The target is the pilus assembly protein PilZ from Caulobacter.

Target sequence: MQNPGKVLCGVFAWDCIVRDQSDTGLRIQMLSSATPPGGFQLVDLATGYAHDVRVIWQKDRELGLRIIRSHDLRGLAPAALQTAKRIWQAGQGRVSAS

Starting antibody Fv, numbered sequentially along each chain: VH: EVQLQESGPSLVKPSQTLSLTCSVTGDSIESDYWSWIRKFPGNKLEYMGYINSSHNAYYHPSLKSRISITRDTSKNQHYLQLSSVTTEDTATYYCANNDGDYWGEGTLVTVSA VL: DIVLTQSPATLSVTPGDSVSLSCRASQSVSSWLHWYQQKSHESPRLLIKYADERASGIPSRFSGSGSGTDFTLSINSVETEDFGMYFCQQDFFLPYTFGGGTKLEIK

Predicted structure:
């Protein structure tokens, strides 16, 4: 899979590609040299889900992630997910422009 | 069973470098982030930093000029060095894994003339 | 830095009482809030992860709730082994931070 994504870390949102997903894990590729912390929130811009994840392994720009929780951003989102939802909504404009 | 154990000197003089080792044994925790945390007198906990499997480290900004966290995968160990210590660095030092479910026993380090 | 404010600083109770400990974050940490117990001369022990999930081997009398900025650790029917320090910790924003702790002591 080639889903565009955003890694949310504090005030930063770093671009990535979601390469694989299972029920319990993700594999992503960072599009920059930024190194995420051991846990973060990942927004999948194609699916409209945010995933709370822990890093299992890192190799070059690839990260293997364990999914802790998934949040549906499509529709009403709690206040704690509003930043992730705004990023997802902004990414929908990018997909439409292609 | 995963076990973590801190080792190093219990007494360090001001201006010296504090050096500690965390030894990890048991089931393989192969590609993980490894942390150092310290507890000051008065029960204040401070997260000092981490190192990941690719040798990238993060350091607390207040420590960034004096701290180094490194690892040796062949020995299954990671290390803390804190330079230019003062009595304010007196604390119990712990190592821990990324999930926070495995902690070492802690080692008290006293900085005193 | 995210400040975690724990209250009360000390909570004096009789075994069998039910109690709640508060942790408030200076800004939202989503559900990235964890609770640790630390008894004298021991390492911190993870009790609750991600606001409401009990860690492995933790008795069911411990529970957590909250998200965003307001979090609660509840102990139903305190037992004598539960006395000690309780810390909240966030790892949503670097630097990761701990609360100042709540001491649970016998009345």
């Amino acid at each position: 899979m080639q889903n565009p994504g955003k890694v949310l870390c504090g005030v930063f949102a770093w671009d990535c590609i979601v390469r694989d997903q299972s029920d319990t894990g993700l594999r992503i590729q960072m599009l920059s040299s930024a190194t995420p912390p051991g846990g973060f929130q990942l927004v999948d811009l194609a699916t409209g889900y945010a995933h709370d994840v822990r890093v299992i392994w890192q190799k070059d720009r690839e990260l293997g992630l364990r999914i802790i929780r998934s949040h549906d951003l499509r529709g009403l989102a709690p206040a704690a997910l509003q930043t992730a939802k705004r990023i997802w909504q902004a990414g929908q404009g990018r997909v439409s422009a292609s | 069973e995963v076990q973590l154990q801190e080792s190093g000197p219990s007494l360090v003089k001001p201006s010296q470098t504090l050096s500690l080792t965390c030894s990890v044994t048991g089931d393989s925790i192969e590609s993980d982030y490894w942390s150092w945390i310290r507890k000051f007198p008065g029960n204040k906990l401070e997260y000092m930093g981490y190192i990941n499997s690719s040798h990238n480290a993060y350091y607390h900004p207040s420590l960034k000029s004096r701290i180094s966290i490194t690892r040796d995968t062949s020995k299954n160990q990671h290390y803390l060095q804190l330079s230019s210590v003062t009595t304010e660095d007196t604390a119990t030092y712990y190592c821990a894994n990324n999930d926070g479910d495995y902690w070492g026993e802690g080692t008290l380090v006293t900085v005193s003339a | 830095d995210i400040v975690l404010t724990q209250s009360p600083a000390t909570l004096s109770v009789t075994p069998g009482d039910s109690v709640s400990l508060s942790c408030r974050a200076s800004q939202s940490v989503s559900s990235w809030l964890h609770w640790y117990q630390q008894k004298s001369h021991e390492s911190p022990r993870l009790l609750i992860k991600y606001a409401d999930e009990r860690a492995s081997g933790i008795p069911s009398r411990f529970s957590g709730s909250g998200s965003g900025t307001d979090f609660t650790l509840s102990i139903n029917s305190v037992e004598t082994e539960d006395f000690g320090m309780y810390f909240c910790q966030q790892d949503f924003f670097l630097p990761y931070t701990f609360g100042g702790g709540t001491k649970l002591e016998i009345k």

All structures and binding changes are computational predictions, and none has been confirmed by measurement.

## Design 1: light-chain Y50

The swap is Y to D at light-chain position 50, in CDR-L2, where tyrosine hydrogen-bonds to target R54, rests against I68 and bonds through its backbone to R69. The variant's affinity probably sinks far below that of the starting sequence, which remains the parent. No reliable complex emerges. Despite the nearby arginines, a short carboxylate may be a poor substitute for the ring.

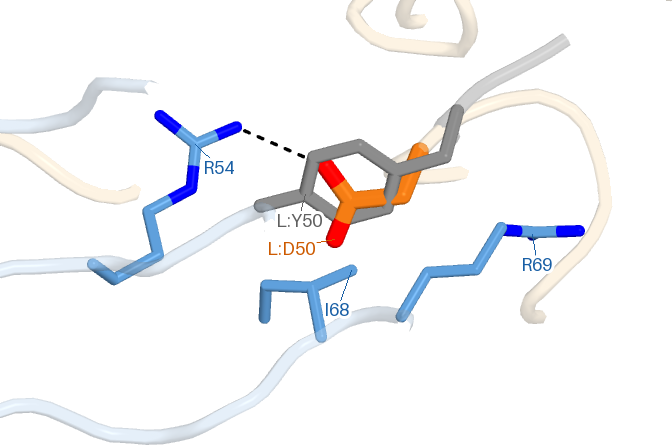
Light-chain Y to D at position 50, with the old side chain gray, the new one orange and target R54, I68 and R69 blue. Each close-up shows one of several predicted models, with close polar atoms joined by dashes; the text counts only contacts that most of the models share.

## Design 2: light-chain Y50

The same tyrosine, beside target R54, I68 and R69, is swapped from Y to H. The predicted binding verdict is unfavorable. Histidine keeps the R54 and I68 contacts but loses the R69 bond, and light-chain K49 sits near the like-charged target R66. The smaller ring may seat the loop less well.

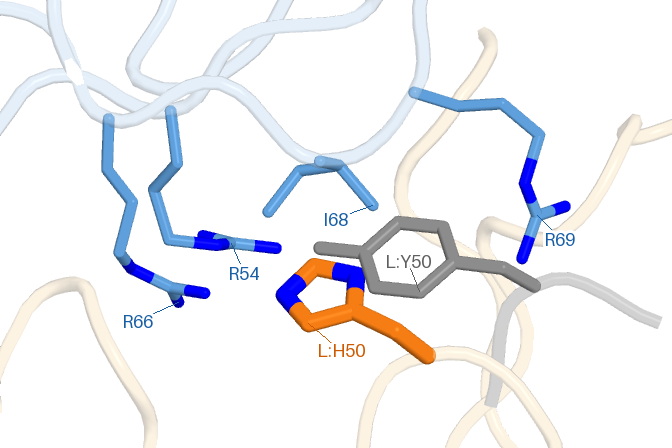
Light-chain Y to H at position 50, with target R54, R66, I68 and R69.

## Design 3: light-chain L94

The swap is L to I at light-chain position 94, in CDR-L3, which only grazes target P37. There is reason to expect much weaker binding. Isoleucine also grazes P37, while heavy-chain Y33 loses its hydrogen bond to target Q58. These contacts do not explain so large a drop.

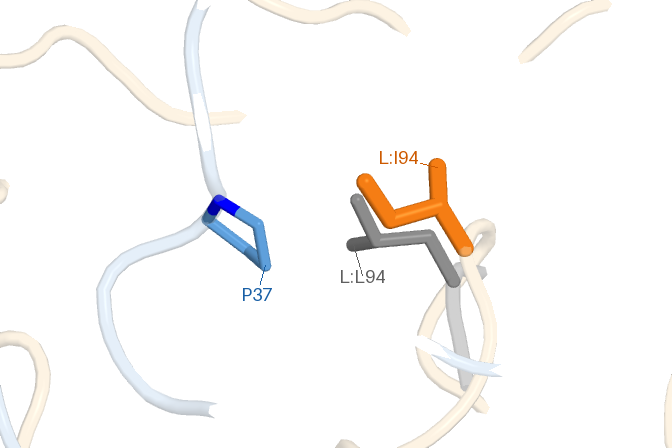
Light-chain L to I at position 94, with target P37.

## Design 4: heavy-chain N98 and light-chain W32

The swaps are N to D at heavy-chain position 98 (CDR-H3) and W to F at light-chain position 32 (CDR-L1). The asparagine hydrogen-bonds to the backbone of target G38. The tryptophan covers target G39, F40, D52 and R54 and hydrogen-bonds to D52. Affinity probably falls below that of the parent sequence. Aspartate trades G38 for a salt bridge to R54, and phenylalanine retains G39, F40 and D52. This design alone cannot separate their effects.

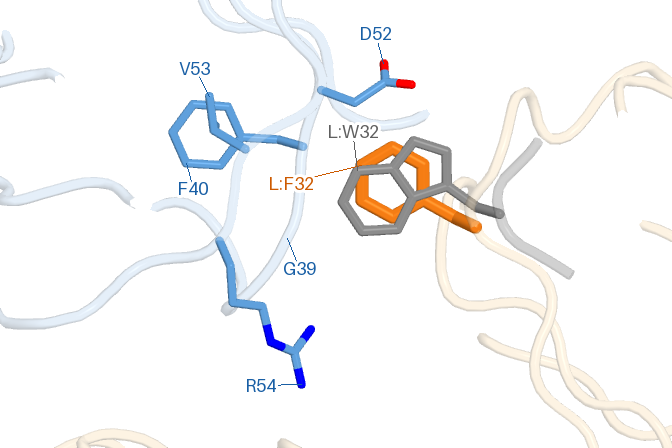
Light-chain W to F at position 32, with target G39, F40, D52, V53 and R54.

## Design 5: heavy-chain S53 and light-chain Y50

Here S to K at heavy-chain position 53, a CDR-H2 residue that brushes target Q58, joins Y to S at light-chain position 50, which contacts target R54, I68 and R69. The computed verdict is strongly unfavorable, and the complex cannot be placed reliably. Losing the ring is a plausible cause, although the lysine may contribute.

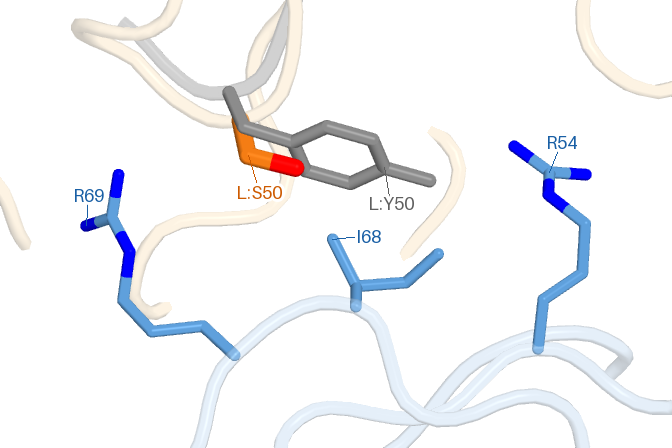
Light-chain Y to S at position 50, with target R54, I68 and R69.

## Design 6: light-chain W32

The only swap is W to F at light-chain position 32, over target G39, F40, D52 and R54. Binding is expected to be stronger, and this design becomes the parent sequence. Phenylalanine gives up R54 and the D52 hydrogen bond but reaches V53, while heavy-chain S31 and S53 gain bonds to target Q58. The smaller ring may let both chains settle more closely. The comparison also implicates heavy-chain D98 in the decline of design 4.

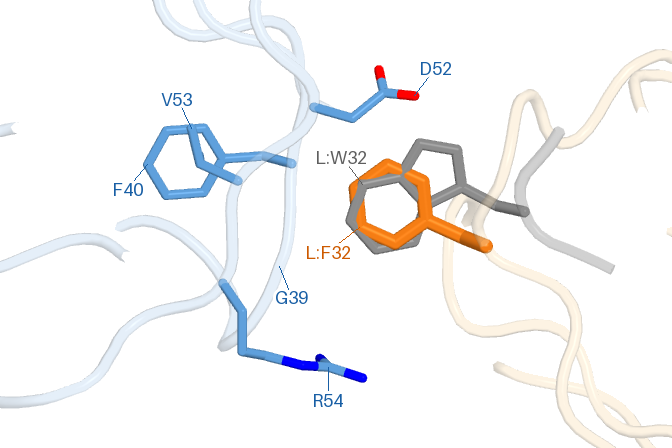
Light-chain W to F at position 32, with target G39, F40, D52, V53 and R54.

## Design 7: heavy-chain Y33 and light-chain Y50

The swaps are Y to W at heavy-chain position 33 (CDR-H1) and Y to S at light-chain position 50. The first tyrosine lies against target P37, G38, V55 and Q58, hydrogen-bonding to Q58 and the P36 backbone; the second contacts target R54 and I68. Affinity probably drops far below that of the parent sequence. Tryptophan lacks those hydrogen bonds, and serine makes only a backbone bond to R69. Either loss could be responsible.

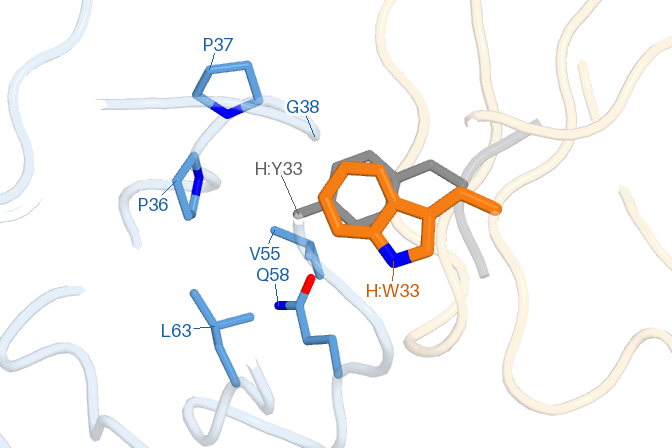
Heavy-chain Y to W at position 33, with target P36, P37, G38, V55, Q58 and L63.

## Design 8: light-chain S30

The swap is S to R at light-chain position 30, in CDR-L1, where serine hydrogen-bonds to target D52. The predicted verdict is neutral, so serine stays. Arginine forms a salt bridge with D52 and bonds to target H71, but heavy-chain Y33 and N52 lose hydrogen bonds to target Q58, possibly cancelling the gain.

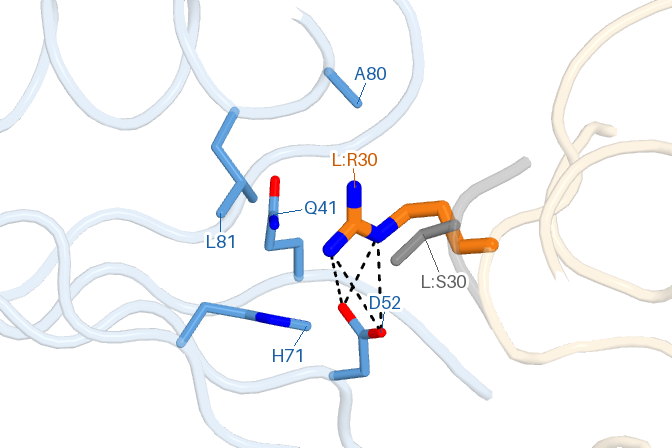
Light-chain S to R at position 30, with target Q41, D52, H71, A80 and L81.

## Design 9: light-chain S31 and Y96

The light-chain swaps are S to D at position 31, which hydrogen-bonds to target D52 and R69, and Y to F at position 96, which skims target P37, G38 and G39. There is reason to expect far weaker binding. No dependable structure results. Repulsion between the new aspartate and target D52 is plausible, but the missing tyrosine hydroxyl could also matter.

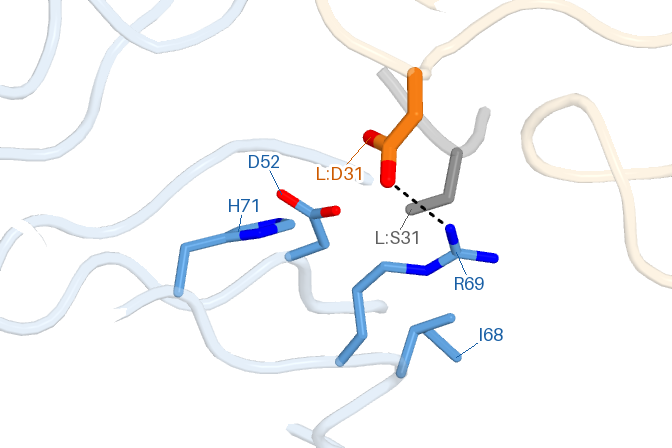
Light-chain S to D at position 31, with target D52, I68, R69 and H71.

## Design 10: light-chain E53

The swap is E to N at light-chain position 53, in CDR-L2, where glutamate forms a salt bridge with target R66. Affinity probably slips below that of the parent sequence. Asparagine finds no lasting partner, and several heavy-chain contacts with target Q58 disappear. This basic patch appears to need the negative charge.

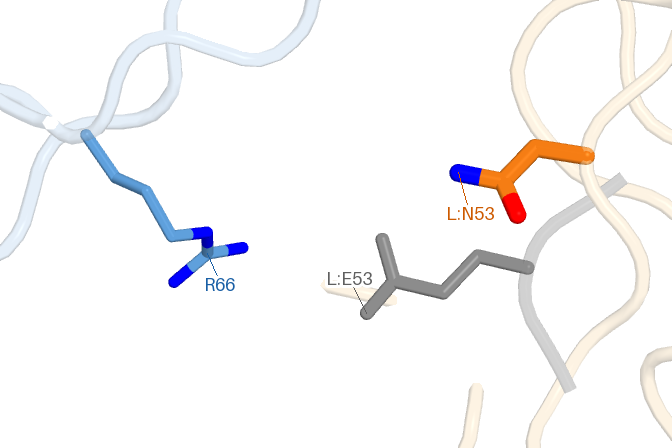
Light-chain E to N at position 53, with target R66.

## Design 11: heavy-chain N98 and light-chain Y96

The swaps are N to Q at heavy-chain position 98, which in this parent bonds to the backbones of target G38 and V55, and Y to A at light-chain position 96, at the edge of target P37 to G39. The modelled verdict is strongly unfavorable. Glutamine loses the backbone bonds, and alanine makes no stable contact. The longer amide may fit poorly, though neither swap is isolated.

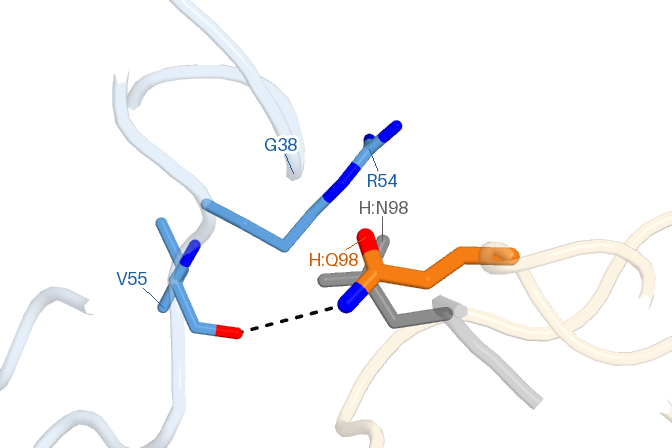
Heavy-chain N to Q at position 98, with target G38, R54 and V55.

## Design 12: heavy-chain Y50

The swap is Y to F at heavy-chain position 50, in CDR-H2, whose ring rests on target P37. Binding is expected to be neither stronger nor weaker, and tyrosine is retained. Phenylalanine makes the same contact, suggesting that the hydroxyl is dispensable.

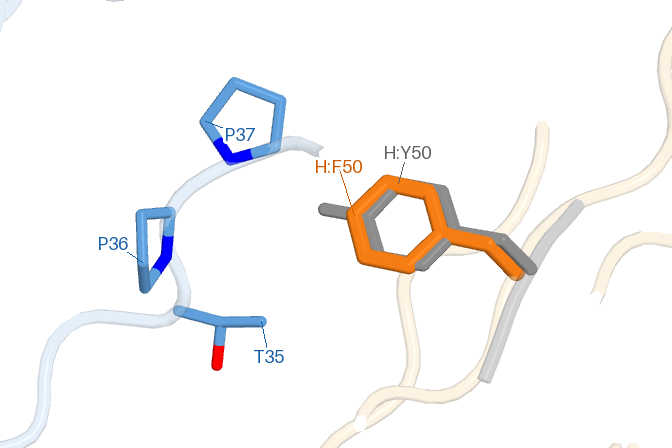
Heavy-chain Y to F at position 50, with target T35, P36 and P37.

## Design 13: heavy-chain S31 and S54

The heavy-chain swaps are S to Y at position 31 (CDR-H1) and S to N at position 54 (CDR-H2). S31 touches target W57 and shares a backbone hydrogen bond with Q58, to which S54 also bonds. Affinity probably rises above that of the parent sequence, and both swaps carry forward. Tyrosine keeps the old contacts and adds target K59, while asparagine reaches the backbone of target D60. Broader coverage of this strand and loop may explain the gain, which cannot be assigned to either swap alone.

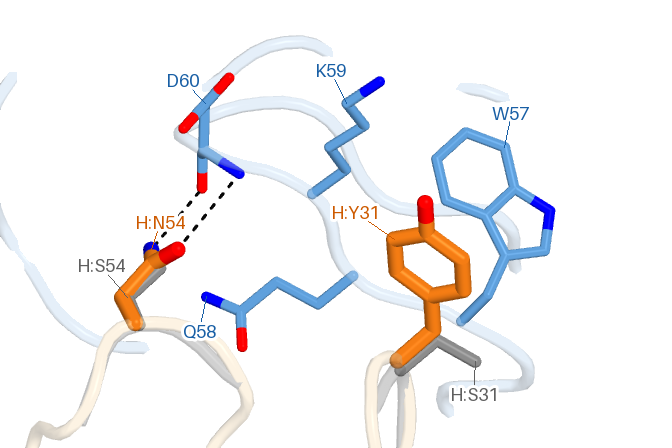
Heavy-chain S to Y at position 31 and S to N at position 54, with target W57, Q58, K59 and D60.

## Design 14: heavy-chain D32

The swap is D to K at heavy-chain position 32, in CDR-H1, which only brushes target I56. The predicted verdict is neutral, and aspartate stays. Lysine is equally peripheral, which probably explains why reversing the charge matters little.

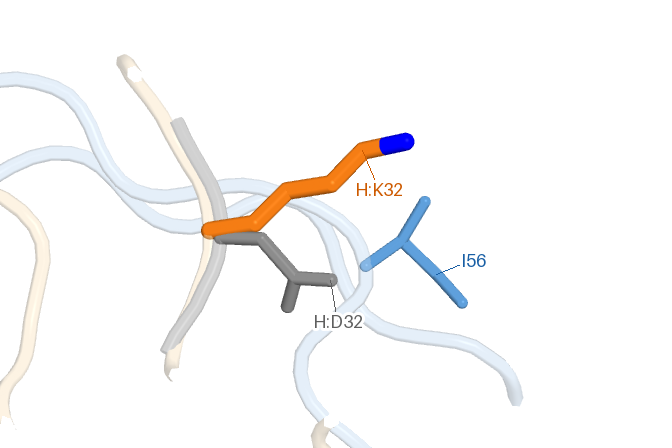
Heavy-chain D to K at position 32, with target I56.

## Design 15: light-chain F93

The swap is F to Y at light-chain position 93, in CDR-L3, which leans on target G10. There is reason to expect unchanged binding, so the parent sequence stands. Tyrosine holds no persistent contact, suggesting that G10 contributes little.

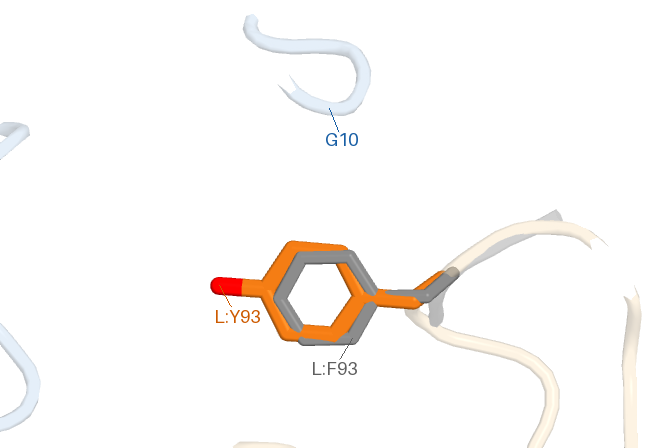
Light-chain F to Y at position 93, with target G10.

## Design 16: heavy-chain N98

The swap is N to E at heavy-chain position 98, which bonds to the backbones of target G38 and V55. Affinity probably sinks far below that of the parent sequence. Glutamate keeps only the G38 bond, and heavy-chain Y31 and Y33 lose contacts with target Q58. Together with the D and Q variants, this suggests that the site needs both asparagine's short reach and its neutral amide.

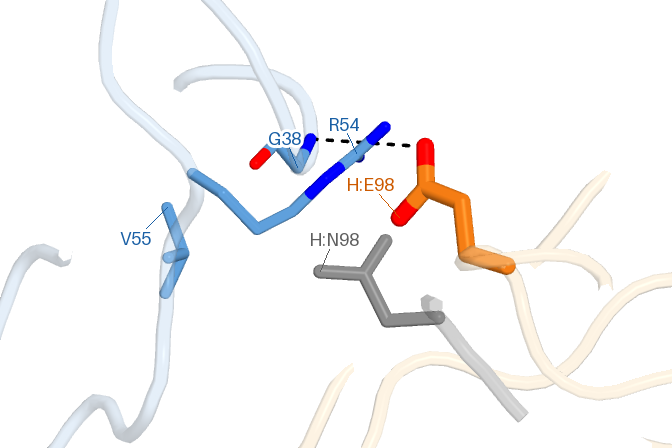
Heavy-chain N to E at position 98, with target G38, R54 and V55.

## What the target wants from a binder

Design 13 is the best overall and is predicted to bind much more strongly than the starting sequence. It carries light-chain F32 and heavy-chain Y31 and N54.

Final sequence: VH: EVQLQESGPSLVKPSQTLSLTCSVTGDSIEYDYWSWIRKFPGNKLEYMGYINSNHNAYYHPSLKSRISITRDTSKNQHYLQLSSVTTEDTATYYCANNDGDYWGEGTLVTVSA VL: DIVLTQSPATLSVTPGDSVSLSCRASQSVSSFLHWYQQKSHESPRLLIKYADERASGIPSRFSGSGSGTDFTLSINSVETEDFGMYFCQQDFFLPYTFGGGTKLEIK

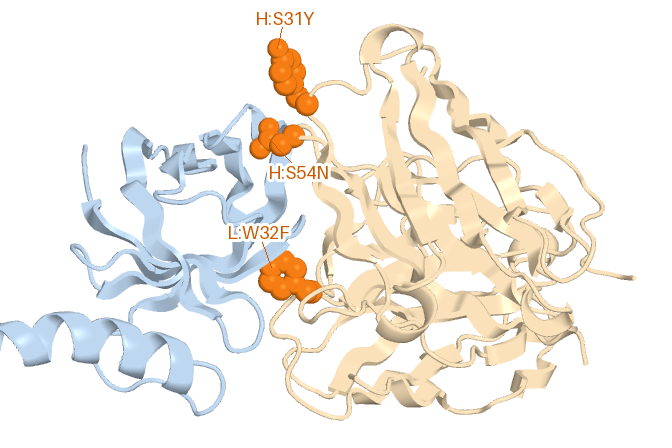
The final complex, with the target pale blue, the binder pale orange and side chains that differ from the start as orange spheres.

On the light chain, the predictions favor phenylalanine over tryptophan at position 32, against target G39, F40, D52 and V53, and tyrosine at position 50, against R54 and I68. They also favor an acid at position 53, facing target R66. Light-chain D52 and D91 and heavy-chain D99 pair with target R69 and R54, although they are not varied.

On the heavy chain, the predictions favor asparagine at position 98 for the target's G38 and V55 backbone, and Y31 together with N54 along target W57 to D60. Either Y or F at position 50 suits target P37. Heavy-chain Y33 and light-chain S31 and Y96 are best retained, though they are changed only in pairs.

The predictions argue against shrinking light-chain Y50, neutralizing light-chain E53, replacing light-chain L94 with isoleucine, and lengthening or charging heavy-chain N98. A new salt bridge is not enough to improve predicted binding when hydrogen bonds are lost in exchange.